A nanobody against a Methanofollis HEAT repeat protein

The target was a PBS lyase HEAT domain repeat-containing protein from Methanofollis, possibly just one domain of it. Its site lay on the helices near the C-terminus, where hydrophobic side chains sat among glutamates and arginines.

Target sequence: MGKIEEMESAGDLDGIADKVRSGATSERVAAAWKLGAHGDEGVRRLMPLLLDGSLEERWRAAMGLTRAGEKAVDPLIGALASERPETRSAAAWALQEIGDRKAVKPLIKALEDSEDSCRWMAAACLIRFADEEGLKALEDALGKESEEGRGYIGLLAEGS

Starting nanobody: QVQLVESGGALVQPGGSLRLSCAASGFTSGSLLSRWYRQAPGKEREWVAGITGPRGDKKYEDSVKGRFTISRDDARNTVYLQMNSLKPEDTAVYYCAKLGKDENGYLDFYWGQGTQVTVSS

Co-folded model of the target and the binder:
């Protein structure tokens, strides 16, 4: 039917990855999601977009990585150490969406991020994980955040 | 102002049942998560059960799985803990905790004062 489905049938994962960047709007999201279904090979092609991509490429990659599930967890934990705050936030979001408890301790560490937006995303992710270790750390972290920060954390936790 | 009030704690025989309630007021919206904790004499407070998010996902500590059930009534802002097949080791003060927004929209954790559950001696 569509070009992405033809590329998949032919095993052309590089072509699908190109569509994430340059395809028609409807194809870009579909391409990222398709890559997520291809395990390690899909993850390998999505990670550069998360680490170095534009705003839209980064979030499309994050969505695709959530489909990869457990295979994306270790690479995403690594992305929490990225120099780009926007990458750290998107990685945190994707880890929470996957729901693997392996992410809890890395997200607790992210509560100490120098960037407000990264700390707030980590807090929101830990709320949605609802893991006891994460919630203990979060209670202390919320006490250190401003009233504005606690407001944004609440919005992020409800909106994901 | 936010207030949490637990009720339903009692003295029961082993194998008995109790239903704890946690009535909440002062939140501007439903809480993001609600949890039950317990603290036995001389021990640290431990998590027992939780219910999270709009979907109401439920989680339980291993020793209570199959015996305890958490539930909520959003219309009454109340969370329940149904405790069946009670054992002496369930003896503790039970606390409700909620994460939610106060009148000003600011997120925080809130704790009740606790309700005593004693499984006979």
């Amino acid at each position: 039917m569509g070009k992405i489905e033809e590329m998949e049938s032919a095993g052309d994962l590089d072509g699908i990855a190109d569509k994430v960047r340059s395809g028609a709007t409807s194809e870009r999201v579909a391409a990222a999601w398709k890559l997520g279904a291809h395990g390690d090979e899909g993850v390998r092609r999505l990670m550069p977009l998360l680490l170095d991509g534009s705003l839209e490429e980064r979030w499309r990659a994050a969505m695709g990585l959530t489909r990869a599930g457990e295979k994306a967890v270790d690479p995403l934990i690594g992305a929490l150490a990225s120099e780009r705050p926007e990458t750290r936030s998107a990685a945190a979001w994707a880890l929470q969406e996957i729901g693997d408890r392996k992410a809890v301790k890395p997200l607790i560490k992210a509560l100490e991020d120098s960037e407000d937006s990264c700390r707030w995303m980590a807090a929101a992710c830990l709320i949605r994980f609802a893991d006891e270790e994460g919630l203990k750390a979060l209670e202390d972290a919320l006490g250190k955040e401003s009233e504005e920060g606690r407001g944004y954390i609440g919005l992020l936790a409800e909106g994901s | 102002q936010v207030q949490l009030v637990e009720s339903g704690g009692a003295l029961v025989q082993p194998g008995g049942s109790l239903r704890l309630s946690c009535a909440a007021s002062g939140f501007t919206s439903g809480s993001l998560l609600s949890r039950w904790y317990r603290q036995a004499p001389g021990k640290e407070r431990e998590w027992v059960a939780g219910i999270t998010g709009p979907r109401g996902d439920k989680k339980y500590e291993d020793s209570v799985k199959g015996r305890f059930t958490i539930s909520r009534d959003d219309a009454r802002n109340t969370v329940y803990l149904q405790m069946n097949s009670l054992k002496p080791e369930d003896t503790a003060v039970y606390y409700c905790a909620k994460l939610g927004k106060d009148e000003n929209g600011y997120l925080d954790f809130y704790w009740g004062q606790g309700t005593q559950v004693t499984v006979s001696s």

All structures and outcomes here came from computational prediction, and none was checked by experiment. Numbering runs sequentially along each chain, without an antibody scheme.

In the starting model, the binder's L32, L33, L99, L107 and F109 covered a hydrophobic surface formed by target I127, L135, L138, L142 and I153. Around it, binder R35, Y37 and W47 met target E132, binder K101 paired with target E158, and binder W111 hydrogen-bonded to target E139. Each variant of the nanobody was made from, and compared with, the best design so far, which I call the working design.

The first variant changed Y to H at position 106 and L to W at position 107, both in CDR3. Y106 had rested against target E147, while L107 lay on target R150 and I153 and made a backbone hydrogen bond to R150. Predicted affinity fell sharply. The complex could not be modelled reliably, so the new contacts were unknown, but tryptophan may have been too large for the leucine's place.

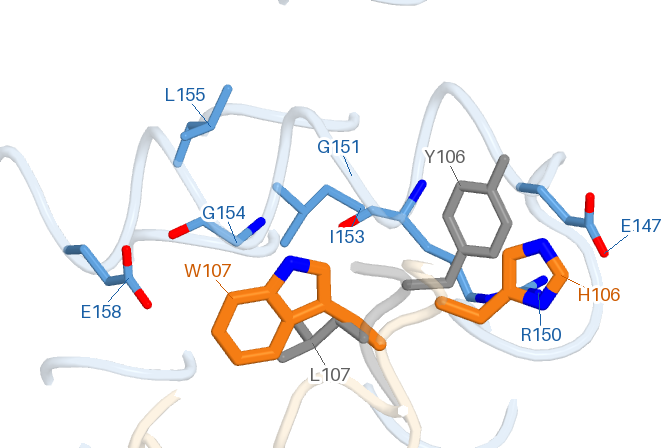
Binder mutations Y106H and L107W laid onto the earlier pose, with old side chains gray, new ones orange and target residues, including E147, R150 and I153, blue. Throughout, dashed lines are the polar contacts of just the one model drawn; some don't hold up in repeat predictions, and the text doesn't count them.

Next came P to L at position 54 in CDR2 and Y to I at position 106. The proline had no stable contact, and the tyrosine touched target E147. This brought a predicted gain, and the variant became the working design. L54 grazed target A157, and I106 reached target R150 as well as E147. Added nonpolar contact may have helped, though neither mutation could be credited alone.

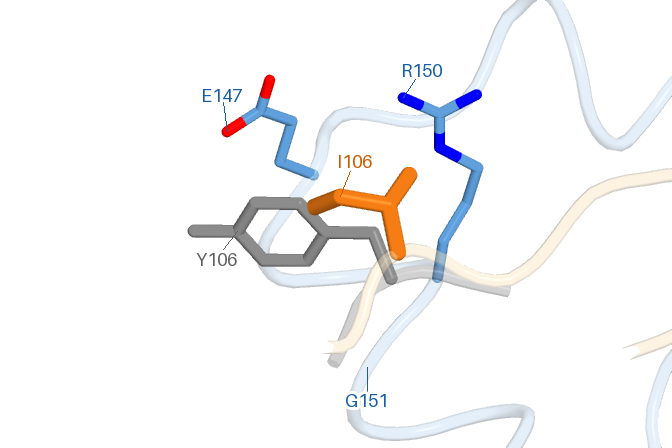
Binder mutation Y106I beside target E147, R150 and G151.

In CDR3, K to D at position 101 was paired with F to N at position 109. K101 had touched target G154 and formed a salt bridge with E158; F109 had covered target L138, E139 and L142. The predicted loss was large, with no dependable pose. Aspartate would probably repel the target glutamate, and asparagine would cover the leucines poorly.

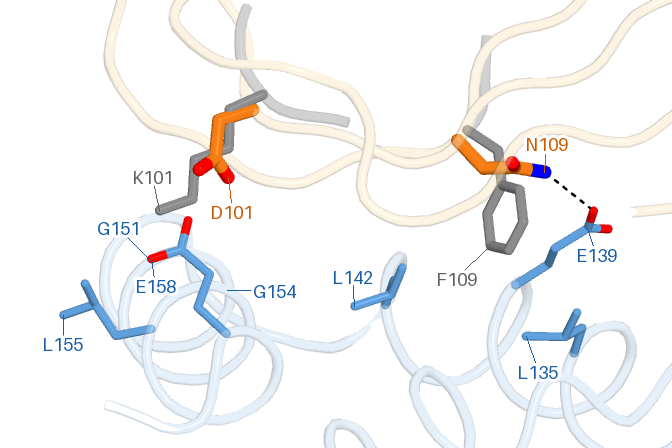
Binder mutations K101D and F109N with target E139, L142, G154 and E158.

A CDR1 variant carried L to K at position 32 and L to F at position 33. L32 had leaned on target I127 and E158, and L33 on target L135. Predicted affinity dropped steeply, and the binder's placement became uncertain. A charge beside target I127 or a rigid ring beside L135 could have been responsible.

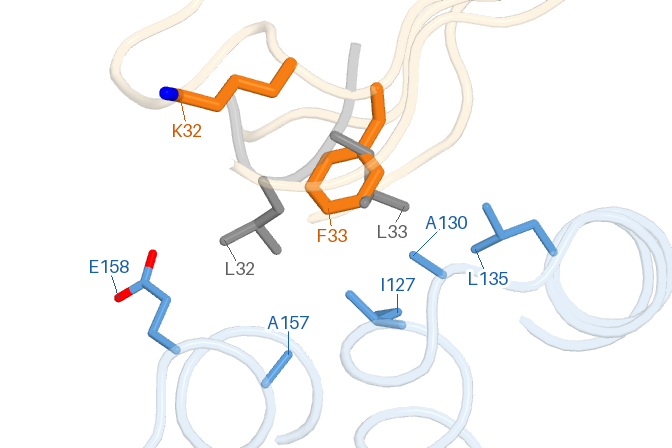
Binder mutations L32K and L33F near target I127, L135 and E158.

L to W at position 33 and L to Y at position 107 then replaced the leucine on target L135 and the one on target R150 and I153. The result was a large predicted loss. No trustworthy contacts emerged, but either aromatic ring might have crowded a space that suited leucine.

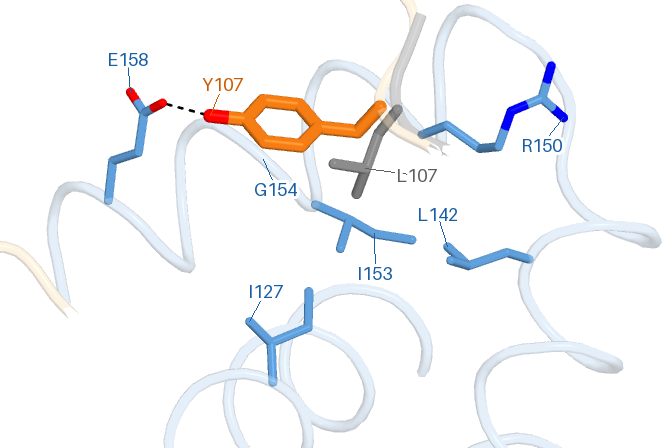
Binder mutation L107Y with target R150, I153 and G154.

Another variant combined L to R at position 33 with L to F at position 54. The former leucine had contacted target L135, while the latter only brushed target A157. Predicted affinity fell far below that of the working design, and no clear binding mode remained. Burying arginine against a hydrophobic patch seemed a likely cost, although the phenylalanine could have contributed.

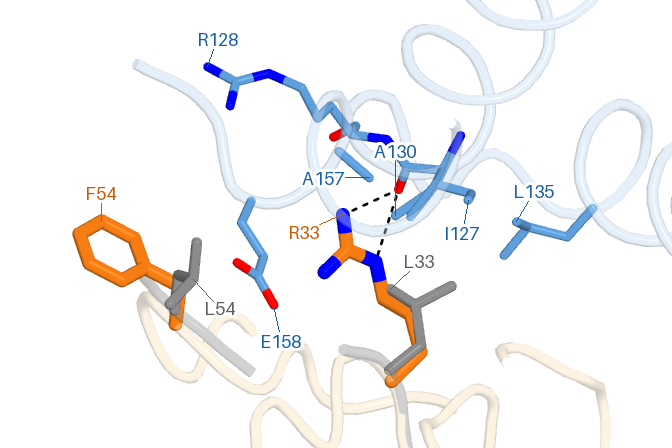
Binder mutations L33R and L54F with target I127, R128, L135 and A157.

K to V at position 59 in CDR2 came with L to V at position 107. K59 had donated a hydrogen bond to the backbone of target F129, and L107 had sat on target R150 and I153. There was a plain predicted loss. V59 made no lasting contact, whereas V107 kept both neighbours and added target G154. The missing hydrogen bond or the shorter reach at 107 might explain it.

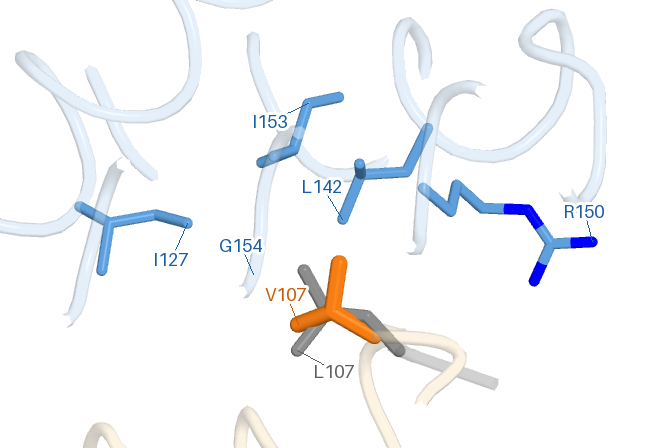
Binder mutation L107V beside target R150, I153 and G154.

A single mutation, L to I at position 33, reshaped the side chain facing target L135. Predicted affinity was essentially unchanged, and the working design kept leucine. I33 still met target L135 and also touched A130, suggesting that this position accepted different branching when size and hydrophobicity were preserved.

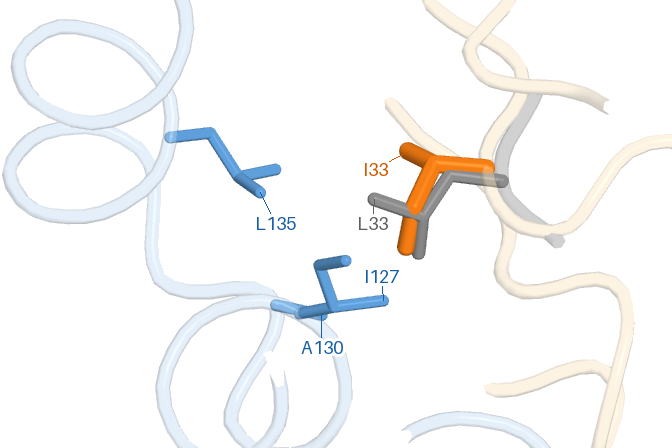
Binder mutation L33I with target I127, A130 and L135.

The following variant introduced L to R at position 32 and F to K at position 109. The leucine had adjoined target I127 and E158, and the phenylalanine target L138, E139 and L142. A large predicted loss followed, without a credible pose. Although each new positive charge had a target glutamate nearby, that apparently could not make up for the lost hydrophobic contact.

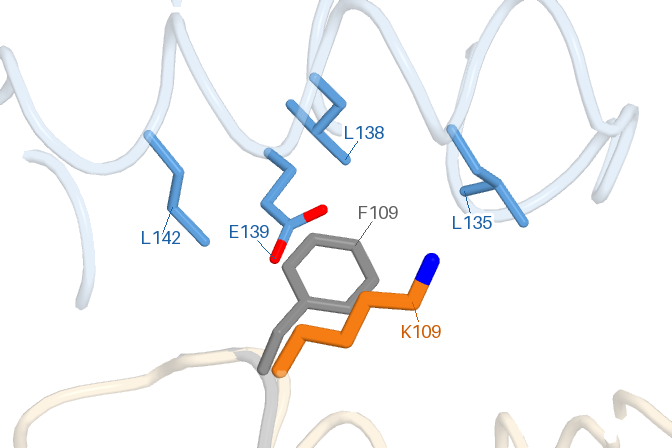
Binder mutation F109K laid onto the earlier pose, near target L138, E139 and L142.

F to H at position 109 was tried alone, changing the ring that lay across target L138, E139 and L142. Predicted affinity fell heavily, and the binder could no longer be placed with confidence. Here the loss belonged to one position. Histidine is aromatic but smaller and more polar, so the patch probably needed the broad nonpolar face of phenylalanine.

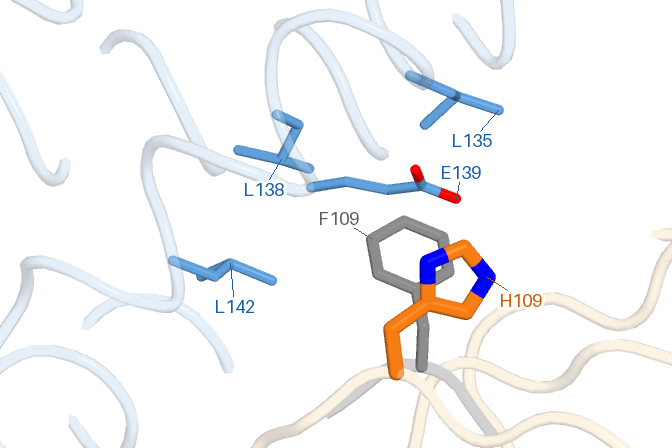
Binder mutation F109H with target L135, L138, E139 and L142.

L to R at position 32 was then combined with L to F at position 99 in CDR3. Both leucines had contacted target I127, and L32 also met target E158. The variant showed a large predicted loss and gave no interpretable interface. Charge on one side of that isoleucine, or extra bulk on the other, may have spoiled the fit.

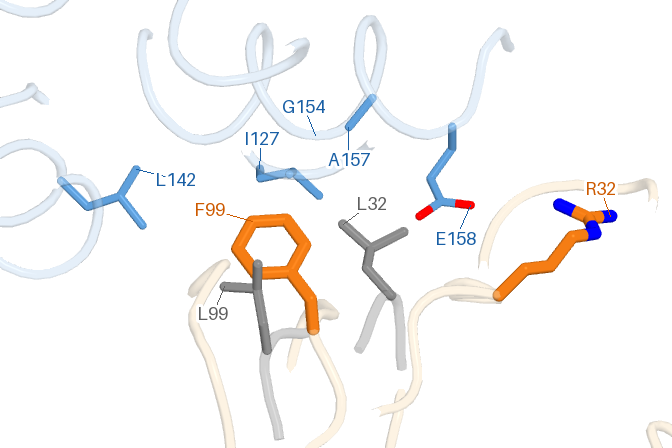
Binder mutations L32R and L99F around target I127 and E158.

I to Y at position 106 restored the starting residue, alongside D to Q at position 108. I106 had touched target E147 and R150, and D108 had skimmed target L142. Predicted affinity held level, and neither mutation was kept. Y106 contacted only target E147, while Q108 lightly touched R150. Isoleucine thus seemed dispensable at 106, unless the glutamine offset its removal.

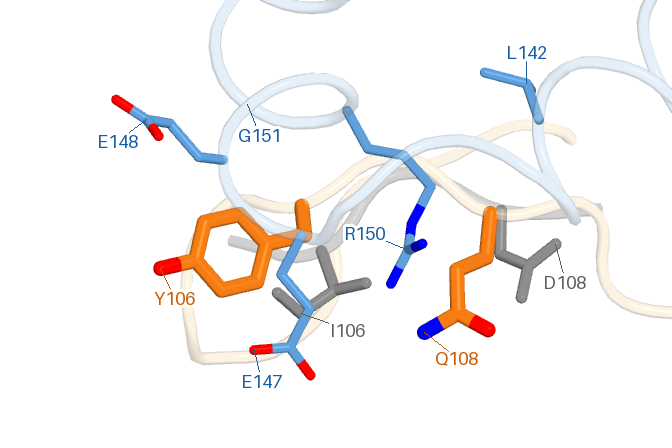
Binder mutations I106Y and D108Q with target L142, E147 and R150.

The next pair was K to L at position 59 and L to Y at position 107. The lysine had bonded to the backbone of target F129, and the leucine had rested on target R150 and I153. Predicted affinity fell a long way, leaving the pose unresolved. A leucine side chain cannot supply that hydrogen bond, and tyrosine may again have fitted poorly against the helix.

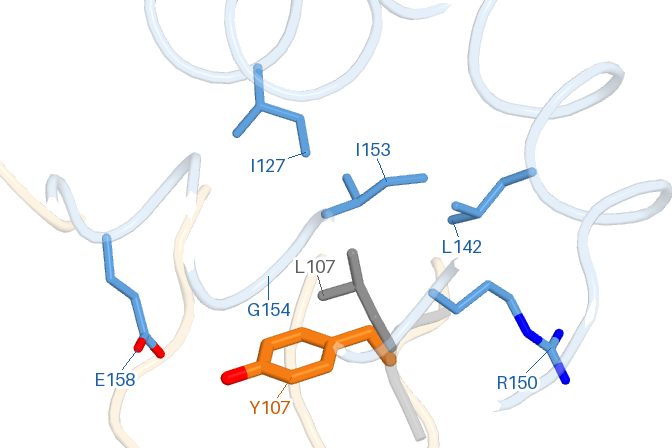
Binder mutation L107Y laid onto the earlier pose, beside target R150, I153 and G154.

R to F at position 35 in CDR1 accompanied L to H at position 107. R35 had formed a salt bridge with target E132 and lain against L135; L107 had contacted target R150 and I153. The predicted loss was severe. No reliable structure showed why, but removing the charge pair and putting a polar ring by target I153 were both plausible causes.

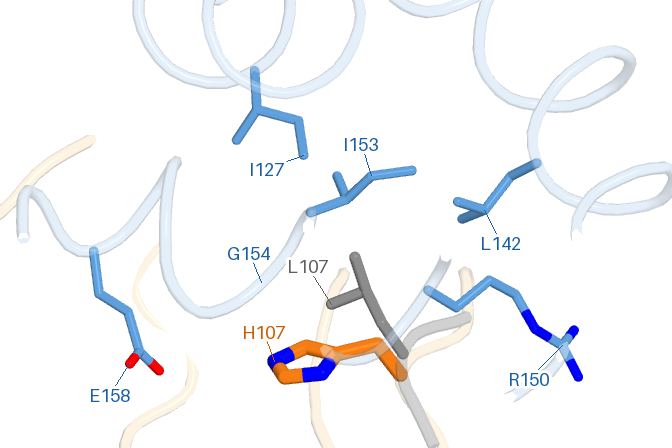
Binder mutation L107H laid onto the earlier pose, near target R150 and I153.

Another variant made L to D at position 54 and N to G at position 104 in CDR3. L54 had only grazed target A157, and N104 had no regular partner. There was no appreciable predicted change, so the working design stood. Neither new residue held a contact, consistent with both lying at the tolerant edge of the interface.

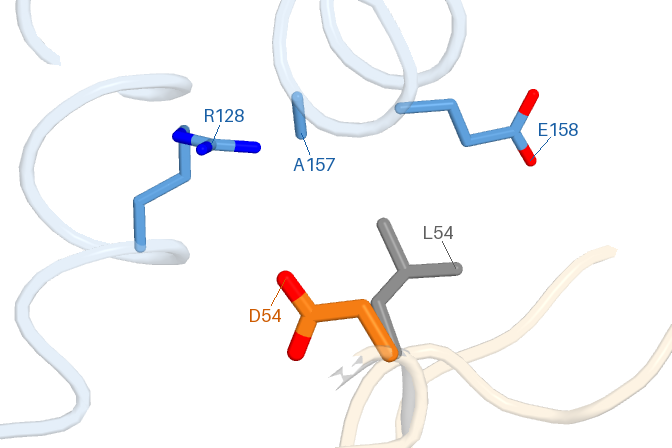
Binder mutation L54D with target R128, A157 and E158.

L to P at position 99 and L to M at position 107 altered the leucine against target I127 and the one against target R150 and I153. This produced a large predicted loss, with no settled arrangement of the chains. Proline may have distorted the base of CDR3, and flexible methionine may have filled the leucine's space less well.

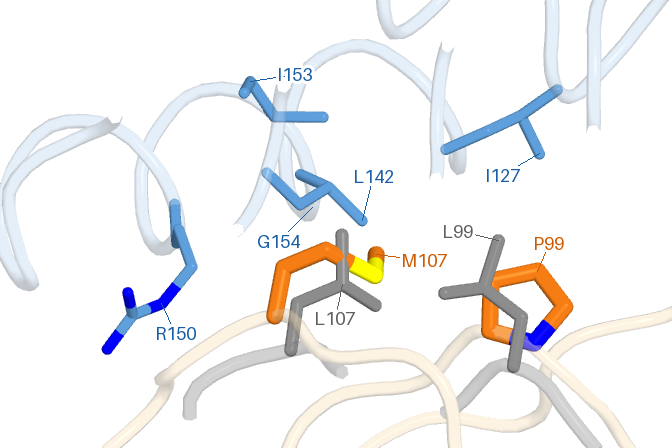
Binder mutations L99P and L107M with target I127, R150 and I153.

T to N at position 52 in CDR2 was paired with N to R at position 104. T52 had made glancing contact with target A130, and N104 had nothing steady to touch. Predicted affinity rose, and both mutations entered the working design. N52 brushed target R128 and A130, while R104 formed a salt bridge with target E147. That bridge was a plausible source of the gain, though it was not tested alone. Binder K59 also came close to target R101, a potentially repulsive pairing.

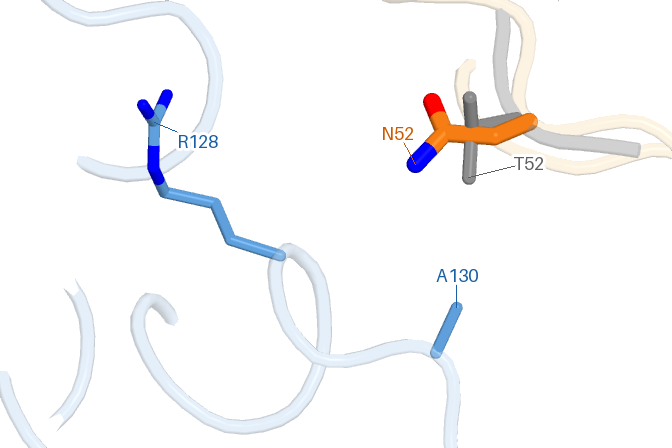
Binder mutation T52N beside target R128 and A130.

G to N at position 56 changed a CDR2 residue with no consistent target contact. The outcome was a predicted gain, and the mutation was kept. N56 made no steady contact either, but binder N52 now hydrogen-bonded to the backbone of target R128, binder L33 added target I127 and A130, and binder K59 was no longer close to target R101. The effect was presumably indirect, perhaps through a change in the loop's shape.

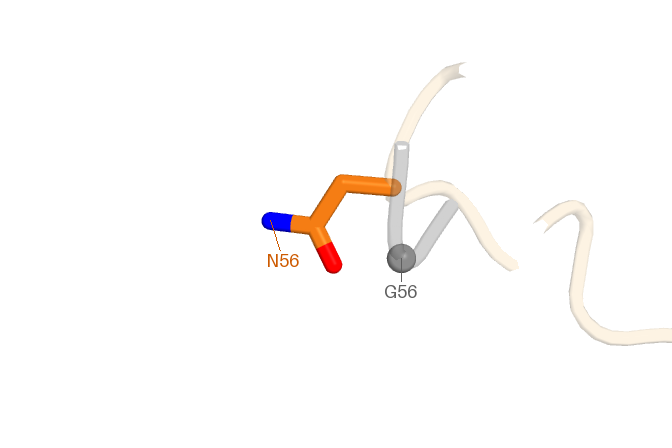
Binder mutation G56N, with no target residue near enough to be drawn.

That variant was the best overall, with a confidently modelled interface and a large predicted gain over the start. It carried T to N at position 52, P to L at 54, G to N at 56, N to R at 104 and Y to I at 106.

Final nanobody: QVQLVESGGALVQPGGSLRLSCAASGFTSGSLLSRWYRQAPGKEREWVAGINGLRNDKKYEDSVKGRFTISRDDARNTVYLQMNSLKPEDTAVYYCAKLGKDERGILDFYWGQGTQVTVSS

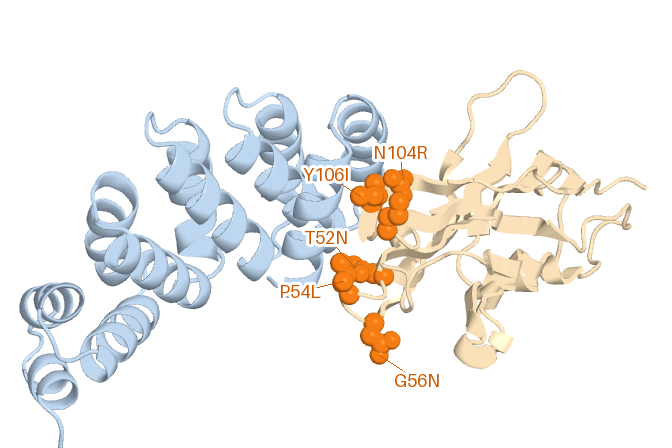
The whole final complex, with the target pale blue, the binder pale orange and side chains that differ from the start as orange spheres.

For this target, the predictions favored keeping the binder's hydrophobic core: L32, L33 and L99 around target I127 and its neighbours, L107 against target R150 and I153, and F109 across target L135, L138 and L142. The evidence was most direct at position 109, where histidine alone caused a large predicted loss, and at 33, where isoleucine did about as well as leucine. The other core preferences were inferred from paired mutations.

Around that core, the favored design met the target's charges with complementary side chains. Binder R35, K101 and R104 paired with target E132, E158 and E147, respectively, and binder D108 with target R150. Framework residues Y37 and W47 supported the contact with target E132, and W111 bonded to target E139. In CDR2, N52 bonded to the target backbone and L54 lay against target R128, A157 and E158, while binder K59 no longer held its original hydrogen bond.

The predictions argued against charges, bulky rings or proline in place of the core leucines, polar residues at 109, and removal of the starting salt bridges. They favored leaving the centre intact and making changes at the rim, in CDR2 and around positions 104 to 106 of CDR3.